The target is Elongation factor 1-beta: MGEVAVQYKIMPDPDIEVNVDDLMNLLQNLDESLGKVHNVEKKPLAFGLMFIELHAVIEDAEGLIDKFEAEMSSIEGVGEIEVLGMGRLL

The starting antibody Fv, numbered sequentially along each chain, is: VH: QVQLVQSGAEVKKPGASVKVSCKASGYTFTLYEMNWMRQAPGQGLEWMGWIITVFGTATYADKFQGRVTFTLDTSISTAYMELSRLRSDDTAVYYCARASPEPNYTVFVFDIWGQGTLVTVSS VL: DVVMTQSPLSLPVTLGQPASISCRSSQSLLYSNGKNYLHWYLQKPGQSPQLLIYLASKRFSGVPDRFSGSGSGTDFTLKISRVEAEDVGVYYCMQNLQVPETFGQGTKLEIK

Predicted starting complex, target first:
Amino acid sequence: MGEVAVQYKIMPDPDIEVNVDDLMNLLQNLDESLGKVHNVEKKPLAFGLMFIELHAVIEDAEGLIDKFEAEMSSIEGVGEIEVLGMGRLL
Amino acid sequence: QVQLVQSGAEVKKPGASVKVSCKASGYTFTLYEMNWMRQAPGQGLEWMGWIITVFGTATYADKFQGRVTFTLDTSISTAYMELSRLRSDDTAVYYCARASPEPNYTVFVFDIWGQGTLVTVSS
Amino acid sequence: DVVMTQSPLSLPVTLGQPASISCRSSQSLLYSNGKNYLHWYLQKPGQSPQLLIYLASKRFSGVPDRFSGSGSGTDFTLKISRVEAEDVGVYYCMQNLQVPETFGQGTKLEIK
């Protein structure tokens, strides 16, 4: 048993005025007991709007991925979170 | 309709290489791992490794390390397995299989398999 | 490597009768989360394998309830309560707790 690598797409909450760079900093500083954030990038969406792609490595244990996603969702200004893909690390 | 369609049978000489394709349809290709197995004639199944399709990161069984390479073309939802320096005991049906995690991500099971590709290595 | 040993390797069965297949692993498949990383696949004649049972006892979607799995640690059993003609094929146990992931040798189920 090992870890799971997950790529996330994270949309800023459209109802909250927020600086995407501030969201990226908050996401990078999440509690490492739930999972490690390896990479956080902002990406263009449209009309100057940005979204965040986040590469996380999470221990392959029951409920940890759900808890990690809930922690991200709890950040003010974080909107929709979508899994882009995942797989096992050795 | 979720399916994996593999390339056709191949006949190769010892020392050559073979590249088998596995095209996914009916689901988002990058959501799931792709795994590769083989089955020699009249024998059981043997796991060869996996590739994380969103990252392109591969893990190979030690037995095949240095001879097998997994690659992807995500623009056409296709995974590839290349096996080099072929020997007669590499004659087998090669399978791709999608590994689907349980909802809580605790296990990865092979829920969809390709139809198999016979590779025959003979002199 | 975790060695997976199945018995019997050949299993002739009369239609409508029960069948039982044993799988033994060289190392425990019980992880600290309380789950056994042991799965069962069926390969029907001329077909690719298909998933039947995962995590020792959970039936995959669409699998008839005449199939059941049990066991823990190193000793696992697949049971078919009443064998039907469509159940013919080779049954494999498989572990994915440790790399390399490994399969048993297979049990060929045939109708007498």
């Amino acid at each position: 048993m090992g870890e799971v690598a997950v790529q996330y797409k994270i949309m800023p909450d459209p109802d909250i005025e927020v600086n995407v760079d501030d969201l990226m900093n908050l996401l990078q500083n999440l509690d490492e007991s739930l999972g490690k954030v390896h990479n956080v990038e902002k990406k263009p969406l449209a009309f100057g709007l940005m979204f965040i792609e986040l590469h996380a490595v999470i221990e392959d244990a029951e409920g940890l991925i759900d808890k990690f996603e809930a922690e991200m969702s709890s950040i003010e200004g974080v909107g929709e979170i979508e899994v882009l893909g995942m797989g096992r690390l050795l | 309709q979720v399916q994996l369609v593999q390339s056709g049978a191949e006949v190769k000489k010892p020392g050559a290489s073979v590249k088998v394709s596995c095209k996914a349809s009916g689901y988002t290709f990058t959501l799931y791992e792709m795994n590769w197995m083989r089955q020699a004639p009249g024998q059981g199944l043997e796991w060869m490794g996996w590739i994380i399709t969103v990252f392109g990161t591969a893990t190979y069984a030690d037995k095949f390390q240095g001879r097998v390479t997994f690659t992807l073309d995500t623009s056409i939802s296709t995974a590839y397995m290349e096996l080099s320096r072929l020997r007669s005991d590499d004659t087998a049906v090669y399978y791709c299989a999608r590994a689907s995690p349980e909802p809580n991500y605790t296990v990865f099971v092979f829920d969809i398999w390709g139809q198999g590709t016979l590779v025959t290595v003979s002199s | 490597d975790v060695v997976m040993t199945q018995s019997p390797l050949s299993l002739p069965v009369t239609l409508g009768q029960p069948a039982s297949i044993s799988c033994r692993s060289s190392q425990s498949l019980l992880y600290s989360n309380g789950k056994n990383y042991l799965h069962w696949y069926l390969q029907k004649p001329g077909q690719s394998p298909q998933l039947l049972i995962y995590l020792a006892s959970k039936r995959f979607s669409g699998v008839p309830d005449r199939f059941s799995g049990s066991g823990s640690g190193t000793d696992f059993t697949l049971k078919i309560s009443r064998v039907e003609a469509e159940d013919v094929g080779v049954y494999y146990c498989m572990q994915n707790l440790q790399v390399p992931e490994t399969f048993g040798q297979g049990t060929k189920l045939e109708i007498k």

All structures and binding effects here are computed estimates that await experimental confirmation.

Q: Heavy Leu31 rests on target Val83 and Leu84, while heavy Trp50 lies against target Arg88 and hydrogen-bonds to its backbone. Is my colleague right that heavy L31V+W50Y lowers predicted affinity?

A: Yes, it is predicted to bind more poorly, so the start remains the working design. Heavy Val31 trades its packing for a backbone hydrogen bond to target Met86. Heavy Tyr50 keeps the tryptophan's contacts and adds target Leu90, but heavy Phe55 loses target Val6. The lost packing may outweigh the gains.

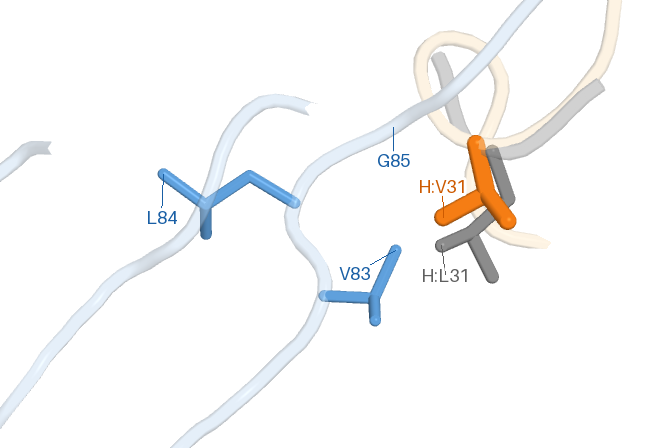
Heavy L31V beside target Val83, Leu84 and Gly85, with the old side chain gray, the new one orange and the target blue. In every panel, a dashed line is a polar contact in that particular model; the text follows the consensus of the predictions, so the two can differ.

Q: Heavy Tyr32 grazes target Met86, and light Glu101 forms a salt bridge with target Arg88. Does predicted binding survive heavy Y32L + light E101D intact?

A: No, it weakens in the model. Heavy Leu32 and light Asp101 preserve those contacts, and heavy Asn35 gains a hydrogen bond to target Arg88. However, light Leu97 loses its backbone hydrogen bond to target Met1, a possible cause.

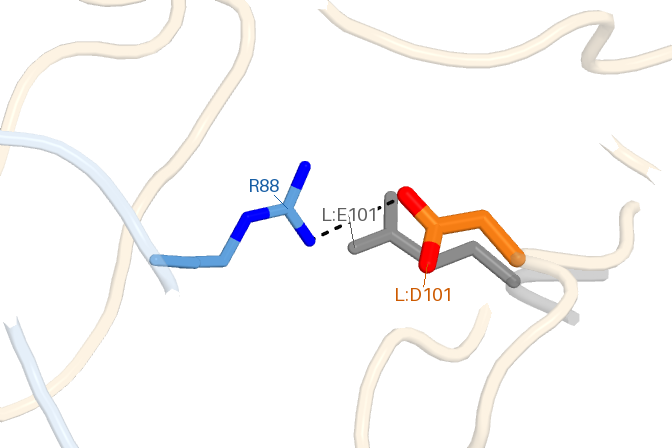
Light E101D beside target Arg88.

Q: Heavy Pro101 sits against target Met86, and light Leu97 holds target Met1 through packing and a backbone hydrogen bond. How would heavy P101L + light L97V change engagement?

A: Predicted engagement is about the same, and the working design stays. Heavy Leu101 still meets target Met86, while light Val97 only brushes target Met1. The contacts do not explain why that loss is tolerated.

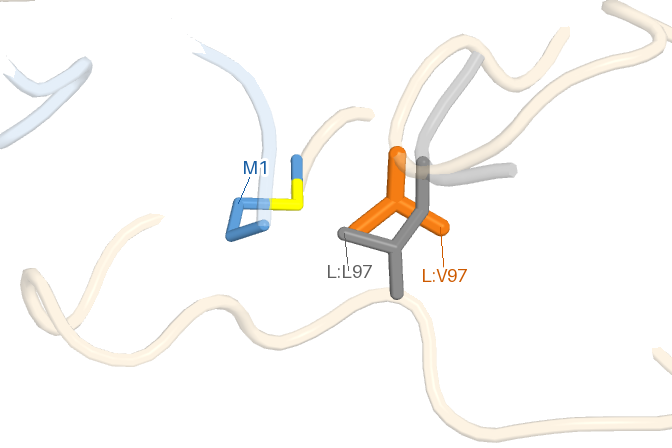
Light L97V beside target Met1.

Q: Heavy Ile52 covers target Gly87, and heavy Val54 meets target Gln7 and Gly85. How does heavy I52L+V54I compare with the working design?

A: Its computed affinity falls short. Heavy Leu52 adds target Arg88 and Leu89, and heavy Ile54 keeps the valine's partners, but heavy Phe55 loses target Val6. Even conservative reshaping may nudge this loop out of place.

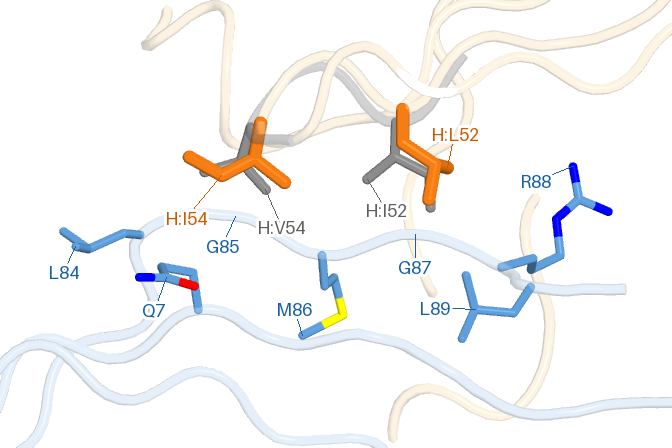
Heavy I52L+V54I beside target Gln7 and Leu84 through Leu89.

Q: Heavy Ala99 skims target Arg88, and heavy Phe108 presses on target Val4, Gly87 and Arg88. Is heavy A99L+F108H better, worse or the same?

A: Far worse, by prediction, with no reliable bound structure to inspect. Leucine might crowd the arginine, or polar histidine might replace the greasy ring poorly.

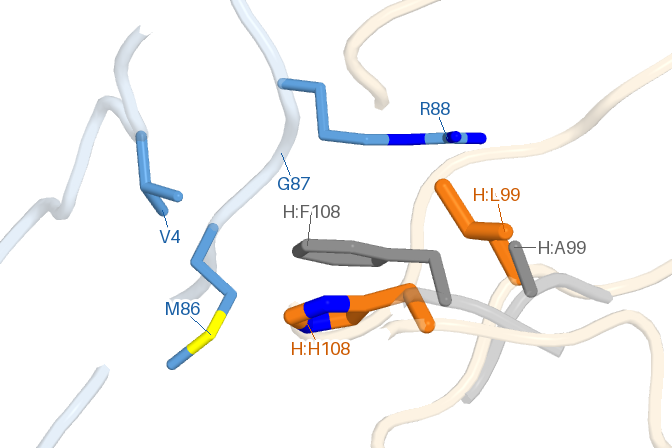
Heavy A99L+F108H laid onto the earlier design's pose, with target Val4, Met86, Gly87 and Arg88.

Q: Heavy Glu33 lies against target Gly87 and Arg88, bonding to the arginine's backbone and pairing with its charge. Heavy Asn104 grazes target Glu62 and Gly63, and light Tyr31 meets target Met1. What is the outcome of heavy E33I+N104L + light Y31F?

A: A large predicted reduction in binding, and the complex cannot be placed with confidence. Losing the glutamate's charge is a plausible cause, though the variant does not isolate it.

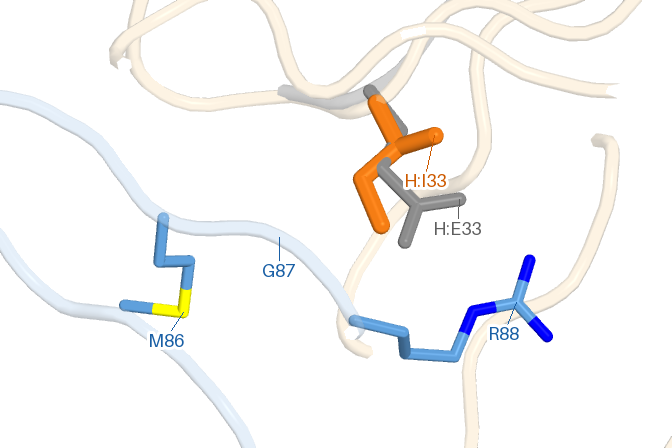
Heavy E33I laid onto the earlier design's pose, with target Met86, Gly87 and Arg88.

Q: Heavy Asn35 lightly touches target Arg88, and heavy Val54 rests on target Gln7 and Gly85. My colleague expects heavy N35T+V54N to bind more poorly. Do you agree?

A: Yes, predicted binding is much poorer, and no trustworthy arrangement emerges. Asparagine may suit the valine's packing site badly, or threonine may disturb the arginine's surroundings.

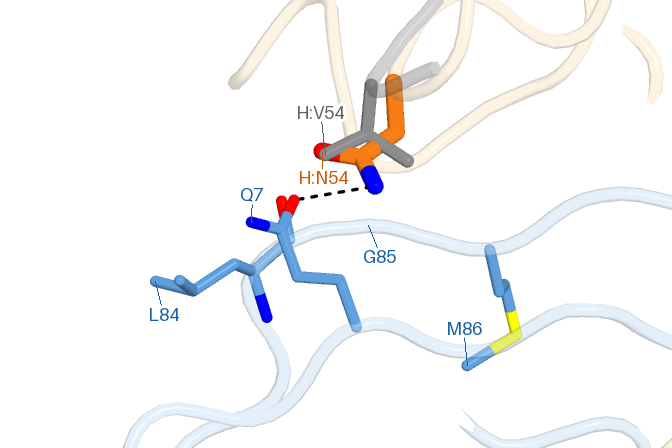
Heavy V54N beside target Gln7, Leu84, Gly85 and Met86.

Q: Heavy Leu31 contacts target Val83 and Leu84, while heavy Trp50 and light Glu101 both hold target Arg88. Does predicted binding survive heavy L31K+W50M + light E101D intact?

A: Yes, it is predicted to improve, and this becomes the working design. Heavy Lys31 makes a backbone hydrogen bond to target Met86, heavy Met50 lies against target Arg88 and Leu90, and light Asp101 keeps the salt bridge. Heavy Asn35 gains a hydrogen bond to that arginine, and heavy Trp47 reaches target Leu90. Both hydrogen bonds also appear in earlier losing variants, so flexible methionine may help by improving packing around the leucine, though no mutation earns sole credit.

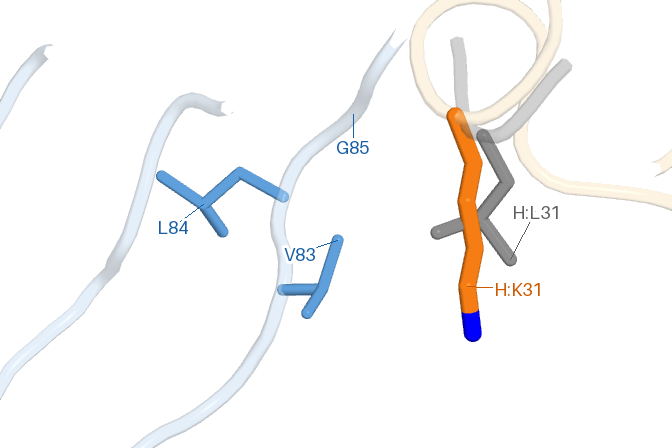
Heavy L31K beside target Val83, Leu84 and Gly85.

Q: Heavy Thr53 has no lasting target contact, and heavy Pro101 meets target Met86. How would heavy T53I+P101R change engagement?

A: It strengthens modelled engagement, and both mutations are kept. Heavy Arg101 spans target Ile65 and Met86, light Tyr31 regains target Met1, and heavy Ile53 still lacks a partner. Arginine's long hydrocarbon stem probably suits this nonpolar patch, although isoleucine could help indirectly.

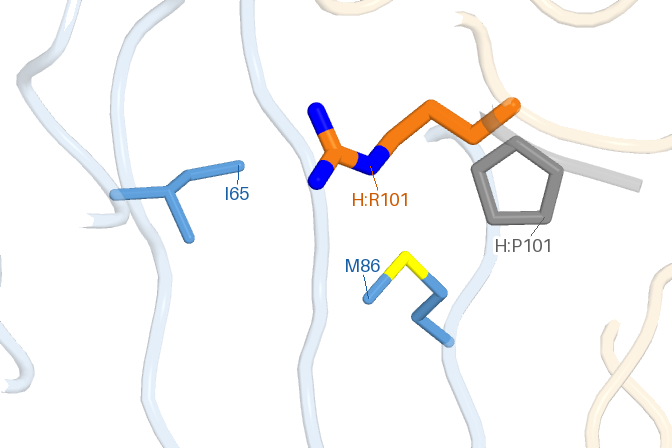
Heavy P101R beside target Ile65 and Met86.

Q: Heavy Tyr32 brushes target Met86, heavy Val54 contacts target Gln7 and Gly85, and light Leu97 leans on target Met1. How does heavy Y32K+V54Y + light L97T compare with the working design?

A: It falls short in predicted affinity. Those contacts persist, heavy Tyr54 adds target Leu84, and heavy Lys31 forms a salt bridge with target Glu82. Yet heavy Met50 loses target Arg88 and heavy Phe55 loses target Val6, suggesting that bulky tyrosine displaces its loop.

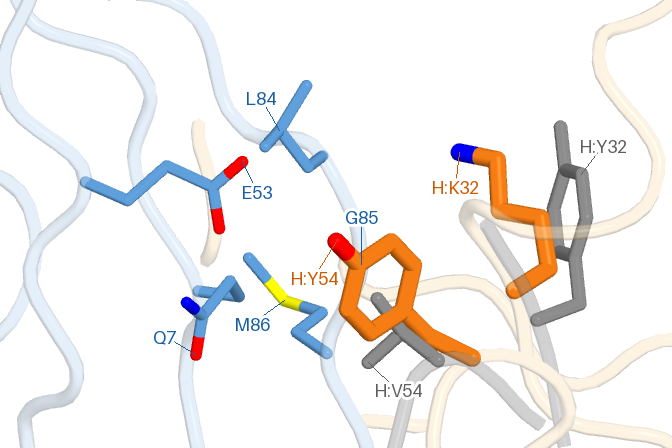
Heavy Y32K+V54Y beside target Gln7, Glu53 and Leu84 through Met86.

Q: Heavy Lys31 shares a backbone hydrogen bond with target Met86, heavy Phe110 skims target Arg88, and light Val99 meets target Leu90. Is heavy K31L+F110Q + light V99M better, worse or the same?

A: Worse, as computed. Heavy Leu31 keeps the bond and adds target Val83, while heavy Gln110 stays marginal. Light Met99 spans target Arg88 and Leu90, but heavy Trp47 and Met50 lose that leucine, and light Tyr37 loses target Met1. The longer light-chain residue may crowd out useful packing.

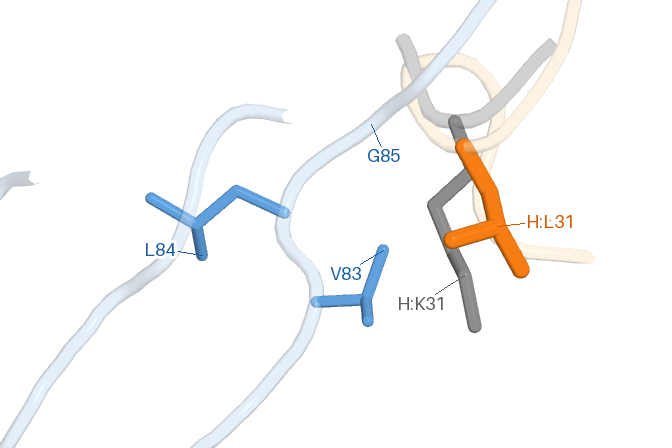
Heavy K31L beside target Val83, Leu84 and Gly85.

Q: Neither heavy Ala99 nor light Lys35 touches the target consistently. What is the outcome of heavy A99G + light K35N?

A: A predicted improvement, and both mutations carry forward. Heavy Gly99 has no stable contact, and light Asn35 only grazes target Glu62, so these contacts explain little. The loops may simply settle more favorably.

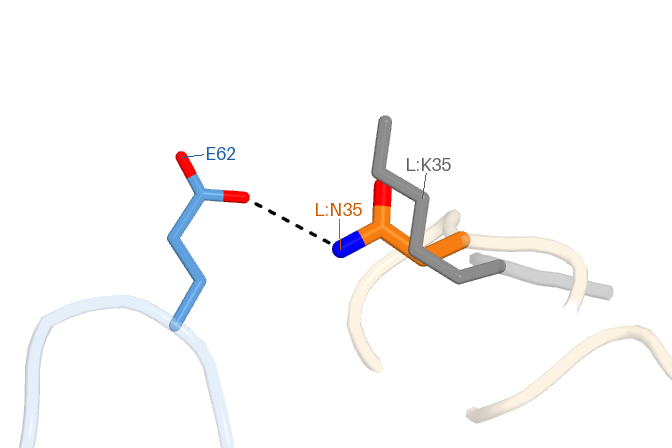
Light K35N beside target Glu62.

Q: Heavy Val54 meets target Gln7 and Gly85. Heavy Arg101 covers target Ile65 and Met86 and now also forms a salt bridge with target Asp60. Does heavy V54M+R101H lower predicted affinity, as my colleague thinks?

A: Yes, the prediction agrees. Heavy Met54 adds target Leu84, heavy Ile52 gains target Arg88, and heavy Thr106 gains target Asp60 and Ala61. But heavy His101 retains only target Met86, so arginine's reach and charge may matter more than the added packing.

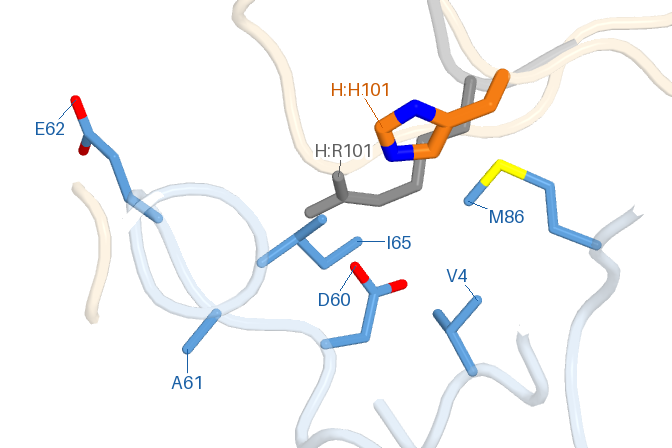
Heavy R101H beside target Val4, Asp60 through Glu62, Ile65 and Met86.

Q: Heavy Phe55 lies across target Ala5, Val6, Gln7 and His55, while heavy Arg101 engages target Asp60, Ile65 and Met86. Does predicted binding survive heavy F55L+R101G intact?

A: No, it is expected to weaken. Heavy Leu55 keeps only target His55, and heavy Gly101 has no steady partner. Heavy Tyr105 takes over target Ile65 and Met86, and light Tyr31 reaches target Asp60, apparently too little to replace a broad ring and a salt bridge.

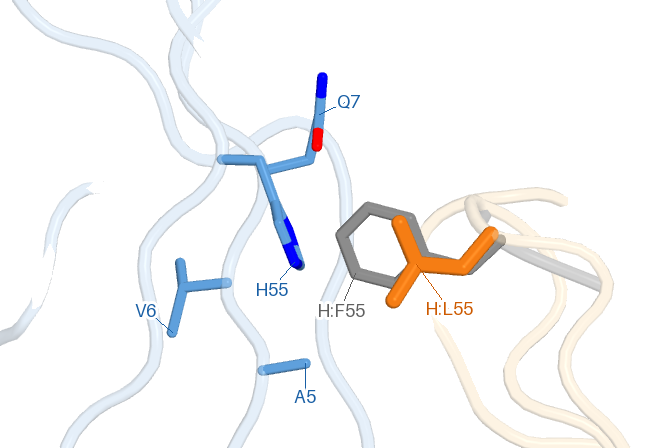
Heavy F55L beside target Ala5, Val6, Gln7 and His55.

Q: Heavy Lys31 bonds through its backbone to target Met86, and heavy Val54 sits against target Gln7 and Gly85. How would heavy K31E+V54P change engagement?

A: It greatly weakens predicted engagement. Heavy Glu31 keeps the bond, heavy Pro54 loses target Gln7, and heavy Ile52 gains target Arg88 and Leu89. Proline may distort the loop, and glutamate may be repelled by target Glu82.

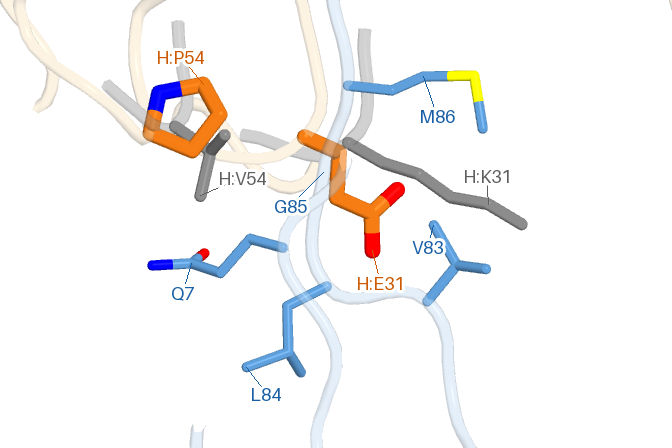
Heavy K31E+V54P beside target Gln7 and Val83 through Met86.

The best design carries heavy L31K+W50M+T53I+A99G+P101R and light K35N+E101D. It is predicted to bind far better than the start, with a confidently modelled interface.

Its sequence is: VH: QVQLVQSGAEVKKPGASVKVSCKASGYTFTKYEMNWMRQAPGQGLEWMGMIIIVFGTATYADKFQGRVTFTLDTSISTAYMELSRLRSDDTAVYYCARGSREPNYTVFVFDIWGQGTLVTVSS VL: DVVMTQSPLSLPVTLGQPASISCRSSQSLLYSNGNNYLHWYLQKPGQSPQLLIYLASKRFSGVPDRFSGSGSGTDFTLKISRVEAEDVGVYYCMQNLQVPDTFGQGTKLEIK

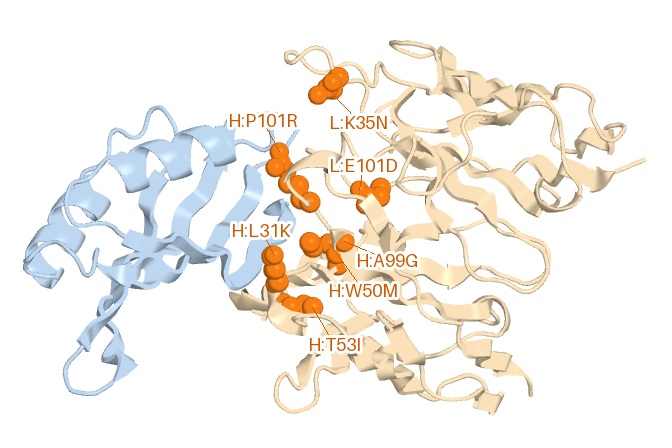
The final complex, with the target pale blue, the binder pale orange and side chains that differ from the start as orange spheres.

The predictions favor a binder that grips target Gly85 through Leu90, centered on Arg88. Acids at heavy 33 and light 101 pair with that arginine, supported by heavy Asn35 and the ring of heavy Phe108. Nonpolar heavy Trp47, heavy Met50 and light Val99 surround target Leu90, while light Tyr31, Tyr37 and Leu97 hold target Met1. Also favored are heavy Lys31 alongside target Met86, a long positive side chain at heavy 101 for target Asp60, Ile65 and Met86, and an aromatic ring at heavy 55 over target Ala5 through Gln7.

Because the mutations come in groups, the cautions are inferences. The predictions favor keeping compact valine at heavy 54, since every variant replacing it fares worse. They argue against bulk at heavy 99, an acid at heavy 31, removing the charge at heavy 33 or 101, and replacing heavy Phe55 or Phe108.